Q: The target is the FAD-binding FR-type domain of the naphthalene 1,2-dioxygenase system ferredoxin–NAD(P)+ reductase from Pseudomonas putida.

Target sequence: ARIIKGTVVAVESPTHDIRRLRVRLSKPFEFSPGQYATLQFSPEHARPYSMAGLPDDQEMEFHIRKVPGGRVTEYVFEHVREGTSIKLSGPLGTAYLR

Starting antibody Fv, with heavy (HC) and light (LC) chains each numbered sequentially: VH: QVQLVQSGAEVKKPGASVKVSCKGSGYTFTRHAMHWVRQAPGQRLEWIGEIYTYNGFAKYNQKFKGRVTLTVDISASTAYMELSSLRSEDTAVYYCARTSDQDTLDIWGQGTLVTVSS VL: DVVMTQSPLSLPVTPGEPASISCRSSQSLLSFHGYNFLNWYLQKPGQSPQLLIYGGSNRDSGVPDRFSGSGSGTDFTLKISRVEAEDVGVYYCMQNLFFPDTFGQGTKVEIK

This is the structural model for those sequences.
Amino acid sequence: ARIIKGTVVAVESPTHDIRRLRVRLSKPFEFSPGQYATLQFSPEHARPYSMAGLPDDQEMEFHIRKVPGGRVTEYVFEHVREGTSIKLSGPLGTAYLR
Amino acid sequence: QVQLVQSGAEVKKPGASVKVSCKGSGYTFTRHAMHWVRQAPGQRLEWIGEIYTYNGFAKYNQKFKGRVTLTVDISASTAYMELSSLRSEDTAVYYCARTSDQDTLDIWGQGTLVTVSS
Amino acid sequence: DVVMTQSPLSLPVTPGEPASISCRSSQSLLSFHGYNFLNWYLQKPGQSPQLLIYGGSNRDSGVPDRFSGSGSGTDFTLKISRVEAEDVGVYYCMQNLFFPDTFGQGTKVEIK
């Protein structure tokens, strides 16, 4: 299993219930369109998120929708800031065929 | 044959700066982050910081309060640690160490003794 | 910072006998999928540290099977089933879950 460390370098809120996180990865992360990764924001807060865009980018972008009563998404909105270390595992899921 | 080779020992006066190099060989330099760890005489290992070699992003133990700078020269497969405003308590052996795919420090340099004395 | 506490700090051993080293973390190192971010290193006299165990219990490539790691969460143990002369040195536990990475005090294993 691959565990890749990353650091949150930007936190934006395009809507009241969406956080856009940009994450600088500790090493290149290879994936295919349609795959996802599990993001661990703390020892107790992890969730899978879809990856889109170009493989091997220096930064990955994740969109986190707040779910009322959702432990992980509420944690992200309350505690995840620029400088937050995260761990990323994957890629997971079936690659798109295009 | 994977190895990290560090620059030689340094003797410095308080207030000076030191820059230690760490050259990697036998592997793809940009696929492994580089960490720096020091060990003062008779003391435990102390983590200084890390640099993501493929993009130059660095993180630092706050204990050093901006006195440390980590850089890389990808074309030379070499990482650098510069520590400024040296104090006598900075006397230590300084190690570089690369990460494995499990984010462990699986390969270490031979260490660089930095002695700070008046 | 997460505090890593080792015991004992000094461990004289007779060759051929077992040795056991304890490491306690001030916070749990267990991830959501059952991985412990706890590593063990050996620093032999005059040498740089070398990785022995990662993830609490996984031996690094080339590490003899007399070394084993166990434990989870906050309490971890490194065992050497039969100590050999080449095993002398200082053993460190290290956590890499919380920033900054932190090491234990070290346990000096020596032949008595």
């Amino acid at each position: 299993a691959r565990i890749i460390k990353g650091t949150v370098v930007a936190v934006e809120s395009p809507t009241h219930d969406i956080r856009r996180l940009r994450v600088r990865l500790s090493k290149p992360f290879e994936f295919s369109p349609g795959q996802y990764a599990t993001l661990q924001f703390s020892p107790e807060h992890a969730r899978p998120y879809s990856m889109a865009g170009l493989p091997d980018d220096q930064e990955m972008e994740f969109h986190i929708r707040k779910v009322p009563g959702g432990r992980v998404t509420e944690y992200v909105f309350e505690h995840v800031r620029e400088g937050t270390s995260i761990k990323l595992s994957g890629p997971l899921g079936t690659a798109y065929l295009r | 044959q994977v190895q990290l080779v560090q620059s030689g020992a340094e003797v410095k006066k308080p207030g000076a700066s030191v820059k230690v190099s760490c050259k990697g060989s036998g592997y793809t330099f940009t696929r492994h982050a580089m960490h720096w760890v020091r060990q003062a005489p008779g003391q435990r290992l102390e983590w200084i910081g890390e640099i993501y070699t493929y993009n130059g992003f660095a993180k630092y133990n706050q204990k050093f309060k901006g006195r440390v700078t980590l850089t890389v020269d990808i074309s030379a497969s070499t990482a650098y640690m510069e520590l400024s405003s040296l104090r006598s308590e900075d006397t230590a052996v300084y190690y570089c160490a690369r990460t494995s795919d499990q984010d462990t420090l699986d390969i270490w340099g031979q260490g660089t003794l930095v002695t700070v004395s008046s | 910072d997460v505090v890593m506490t080792q015991s004992p700090l000094s461990l004289p051993v007779t060759p051929g006998e077992p040795a056991s080293i304890s490491c306690r973390s001030s916070q749990s190192l267990l991830s959501f999928h059952g991985y412990n971010f706890l590593n063990w290193y050996l620093q032999k006299p005059g040498q740089s540290p070398q990785l022995l165990i990662y993830g609490g219990s996984n031996r690094d490539s080339g590490v003899p099977d007399r070394f084993s790691g166990s434990g989870s969460g906050t309490d971890f143990t490194l065992k050497i089933s039969r100590v050999e002369a080449e095993d002398v040195g200082v053993y460190y536990c290290m956590q890499n879950l919380f920033f900054p990475d932190t090491f234990g005090q070290g346990t000096k294993v020596e032949i008595k």

A: All structures and outcomes here are computed, not measured.

Q: The first trial is HC E50K + HC N55Y. HC E50 forms a salt bridge with target K5, and HC N55 rests against target R24 and Q58. What happens?

A: Computed binding goes down sharply, so the start remains the reference, the best design so far. The variant cannot be placed reliably on the target. A lysine facing target K5 would plausibly be repelled, but the two substitutions cannot be judged separately.

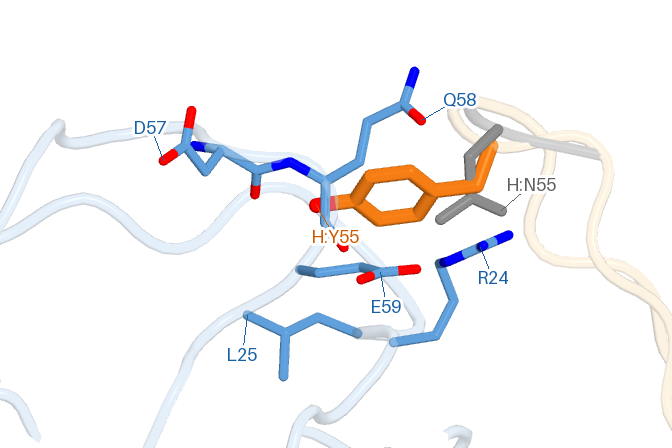
HC N55Y, overlaid on the starting pose near target R24, L25 and Q58, with the old side chain gray, the new one orange and target residues blue. The close-ups each come from a single predicted structure, whose polar contacts are dashed; some don't hold up in repeat predictions, and the text doesn't count them.

Q: What about LC F98L, where the phenylalanine touches target P43?

A: It scores level with the reference, which stays. Leucine also reaches target P43, so either nonpolar side chain seems adequate.

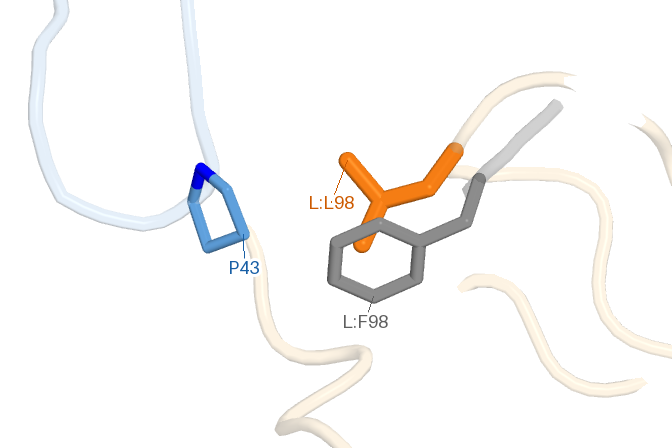
LC F98L beside target P43.

Q: HC Y52 hydrogen-bonds to target T7 and lies against target R24, L25 and S26. How does HC Y52E fare?

A: It is predicted to be very harmful and is dropped. No dependable pose emerges, but burying a carboxylate here may cost more in lost hydration than it recovers.

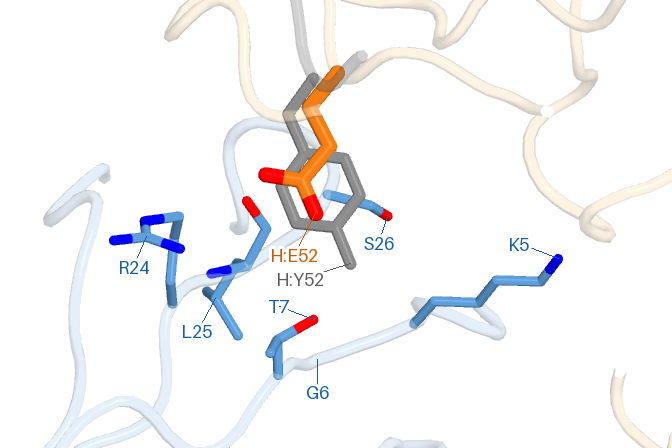
HC Y52E near target T7, R24, L25 and S26.

Q: Next is HC S100N + LC F99E. The serine only grazes target K27, and the phenylalanine target S85. What is the result?

A: Computed binding goes up, and this becomes the reference. HC N100 makes a backbone hydrogen bond to target K27, while LC E99 forms a salt bridge with target K5 and a hydrogen bond to target S85. HC D101 and HC Q102 gain contacts along target A1 to I3, though HC D103 loses its bridge to target K5. An acid probably suits this polar, positive spot better than a ring, but neither substitution can take sole credit.

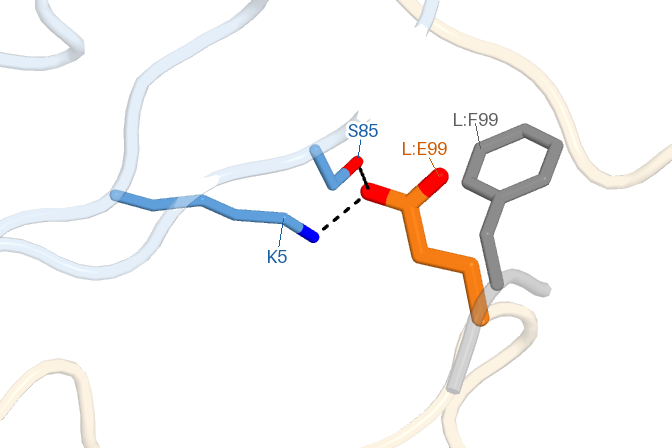
LC F99E with target K5 and S85.

Q: HC D103 now touches target I3 and forms a salt bridge with target K87. What does HC D103Y do?

A: It is predicted to be harmless, without displacing the reference. Tyrosine lies against target I3, K5 and S26, which may offset the lost bridge. The backbone hydrogen bond to target K87 shifts from LC N96 to LC L97, and HC N100 loses its bond to target K27.

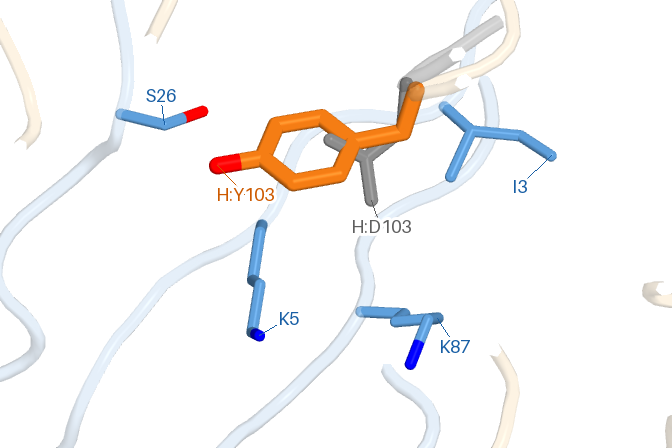
HC D103Y among target I3, K5, S26 and K87.

Q: And HC Y52A, replacing the tyrosine that contacts target T7, R24, L25 and S26?

A: It scores above the reference and takes its place. Alanine keeps only the contact with target S26, which HC A33 now also touches. Target K27 trades its salt bridge with HC D101 for a hydrogen bond with HC T99, and HC N55 leaves target R24. A small side chain may let the neighboring loops settle closer. This also suggests that glutamate's problem is its charge rather than the missing ring.

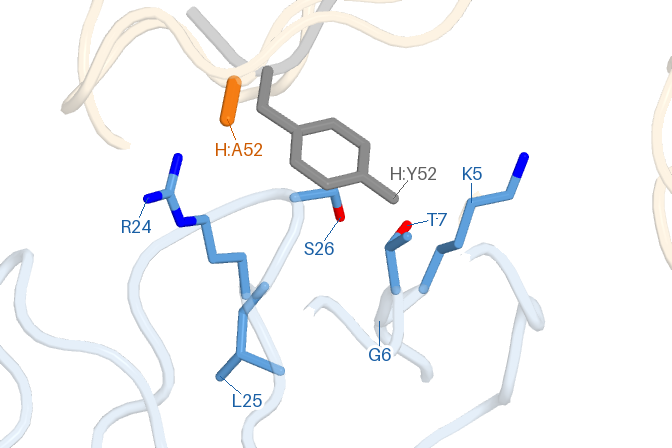
HC Y52A near target T7, R24, L25 and S26.

Q: HC Y54 hydrogen-bonds to the backbone of target L25 and leans on target K27 and P28, while LC Y35 touches target I3. What follows from HC Y54F + LC Y35V?

A: Computed binding hardly moves, and the reference stays. Both new residues keep the packing, which apparently suffices, although the bond to target L25 disappears, as does a backbone bond between HC D103 and target I3.

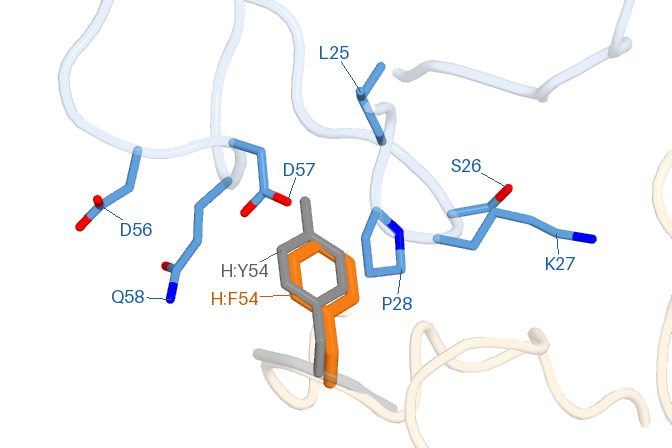
HC Y54F beside target L25, K27 and P28.

Q: LC E99D shortens the acid that meets target K5 and S85. Does length matter?

A: The variant scores about the same, so glutamate is retained. Aspartate makes the same salt bridge and hydrogen bond, suggesting that either length can position the carboxylate.

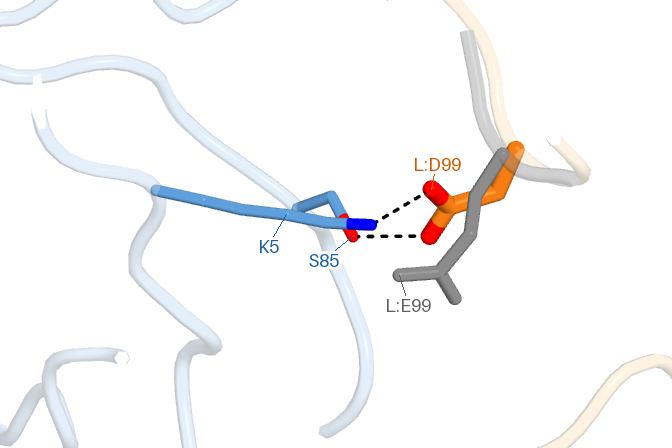
LC E99D with target K5 and S85.

Q: How about HC D103F? The aspartate currently bridges to target K87 and meets target I3 through packing and a backbone hydrogen bond.

A: It scores far below the reference and is discarded. Phenylalanine rests against target K5 and K87 without balancing their charge. HC T99 loses its bond to target K27 and HC R31 approaches the like-charged target R2, although HC D101 and LC L97 gain polar contacts. Tyrosine also gives up the bridge, so that loss alone cannot explain the drop. Its hydroxyl may suit the lysines better, or the intervening HC Y52A may alter what fits.

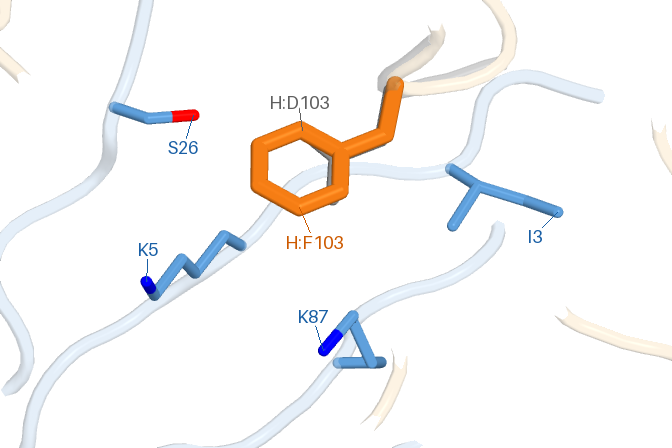
HC D103F among target I3, K5, S26 and K87.

Q: HC R31 forms a salt bridge with target E30, and HC Y54 contacts target L25, K27 and P28. Where does HC R31D + HC Y54V land?

A: Computed binding goes down, so neither is kept. HC D31 merely brushes target K27 and P28. HC V54 touches target P28 and Q58 but lacks the bond to target L25, while HC K59 gains one to the backbone of target G83. The lost salt bridge, the lost ring or both could be responsible.

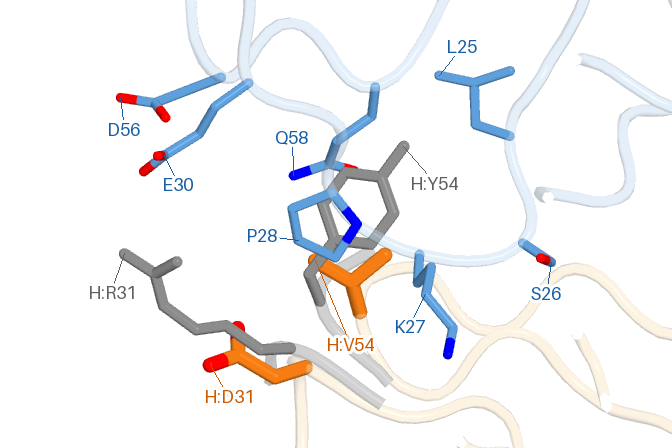
HC R31D and HC Y54V near target K27, P28, E30 and Q58.

Q: HC Q102 hydrogen-bonds to the backbone of target A1. What does HC Q102L change?

A: The substitution is predicted to be harmless, and the reference stands. Leucine touches target I3 instead, perhaps compensating for that bond and for a lost backbone bond between HC D103 and target I3.

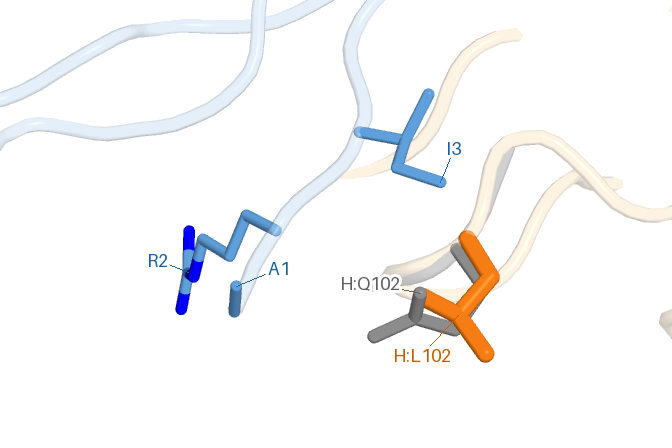
HC Q102L beside target A1, R2 and I3.

Q: What about HC Y54F alone, at the tyrosine contacting target L25, K27 and P28?

A: Computed binding holds steady, and tyrosine stays. Phenylalanine loses the hydrogen bond but covers target K27, P28 and Q58, so the hydroxyl appears dispensable. HC R31 again nears target R2, here without evident cost.

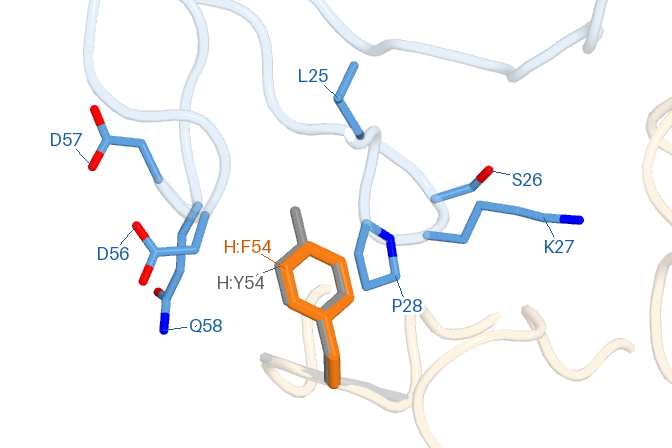
HC Y54F with target L25, K27, P28 and Q58.

Q: LC S31 makes only glancing contact with target Q40 and P43. How does LC S31G do?

A: It is predicted to be helpful and joins the reference. Glycine itself has just as little contact, but LC F32 now reaches target L88, and LC H33 hydrogen-bonds to target S89. Glycine's backbone freedom may help the loop seat these neighbors.

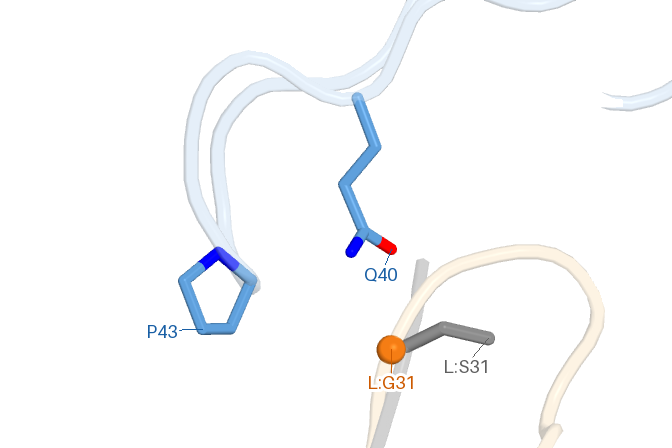
LC S31G near target Q40 and P43.

Q: Consider HC T53A + HC D101I. The threonine skims target S26, while the aspartate lies along target R2, forms a salt bridge with it and bonds backbone to backbone with target I3. What happens?

A: The pair scores on a par with the reference and is not adopted. HC A53 has no persistent contact. HC I101 loses the bridge but keeps the packing and backbone bond, which may matter more than charge here. Elsewhere, LC F32 gains contact with target A46, and HC Y54 loses its bond to target L25.

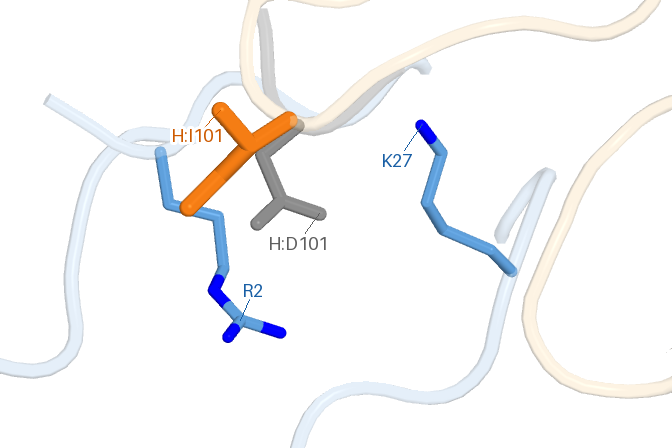
HC D101I with target R2 and K27.

Q: HC Q102 now only brushes target A1, R2 and I3. What comes of HC Q102D?

A: Computed binding is essentially unchanged, so the reference holds. Aspartate hydrogen-bonds to the backbone of target A1, while HC Y54 loses contact with target Q58 and HC D101 loses its packing against target R2. These changes may cancel out.

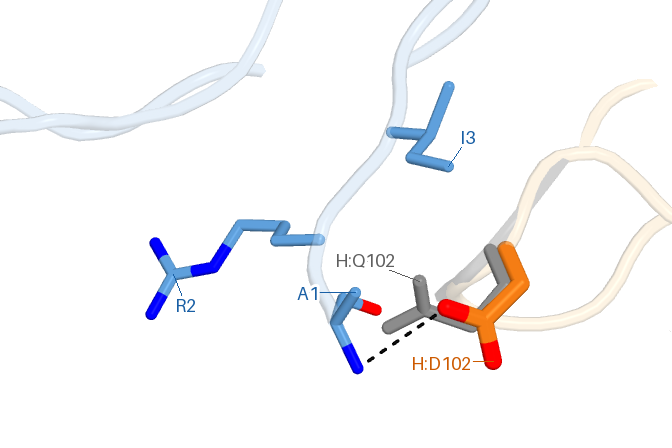
HC Q102D beside target A1, R2 and I3.

Q: Which design ranks highest overall?

A: The one carrying HC Y52A + HC S100N + LC S31G + LC F99E. It scores far above the start, with a confidently predicted interface.

Its sequence: VH: QVQLVQSGAEVKKPGASVKVSCKGSGYTFTRHAMHWVRQAPGQRLEWIGEIATYNGFAKYNQKFKGRVTLTVDISASTAYMELSSLRSEDTAVYYCARTNDQDTLDIWGQGTLVTVSS VL: DVVMTQSPLSLPVTPGEPASISCRSSQSLLGFHGYNFLNWYLQKPGQSPQLLIYGGSNRDSGVPDRFSGSGSGTDFTLKISRVEAEDVGVYYCMQNLFEPDTFGQGTKVEIK

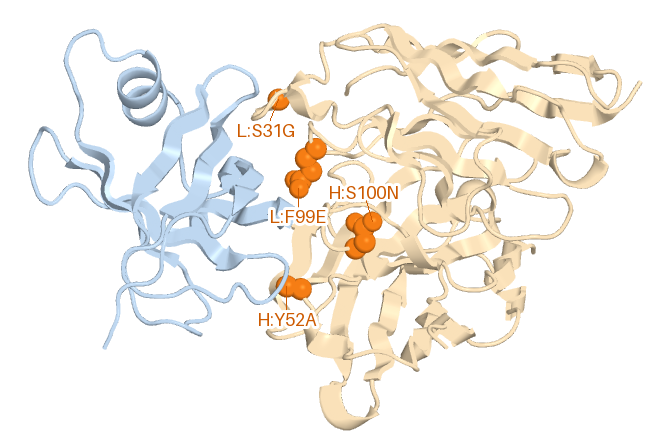
The whole final complex, with the target pale blue, the binder pale orange and side chains that differ from the start as orange spheres.

Q: What does this target want from a binder?

A: The predictions favor acids facing its lysines: HC E50 and either acid at LC 99 for target K5, and HC D103 for target K87. HC R31 complements target E30, while HC T99 and HC N100 hydrogen-bond to target K27.

Aromatic rings supply much of the modelled packing: tyrosine or phenylalanine at HC 54 over target K27 and P28, HC F57 against target T7, V9 and R24, and LC F32 and LC F37 around target I3 and K87. Small residues are favored at HC 52 (alanine) and LC 31 (glycine), apparently helping their neighbors engage. LC 98, HC 101 and HC 102 tolerate the substitutions tried.

The predictions argue against glutamate at HC 52 and phenylalanine at HC 103. Reversing the charge at HC 31 or HC 50 also looks risky, though each reversal appears only alongside another substitution.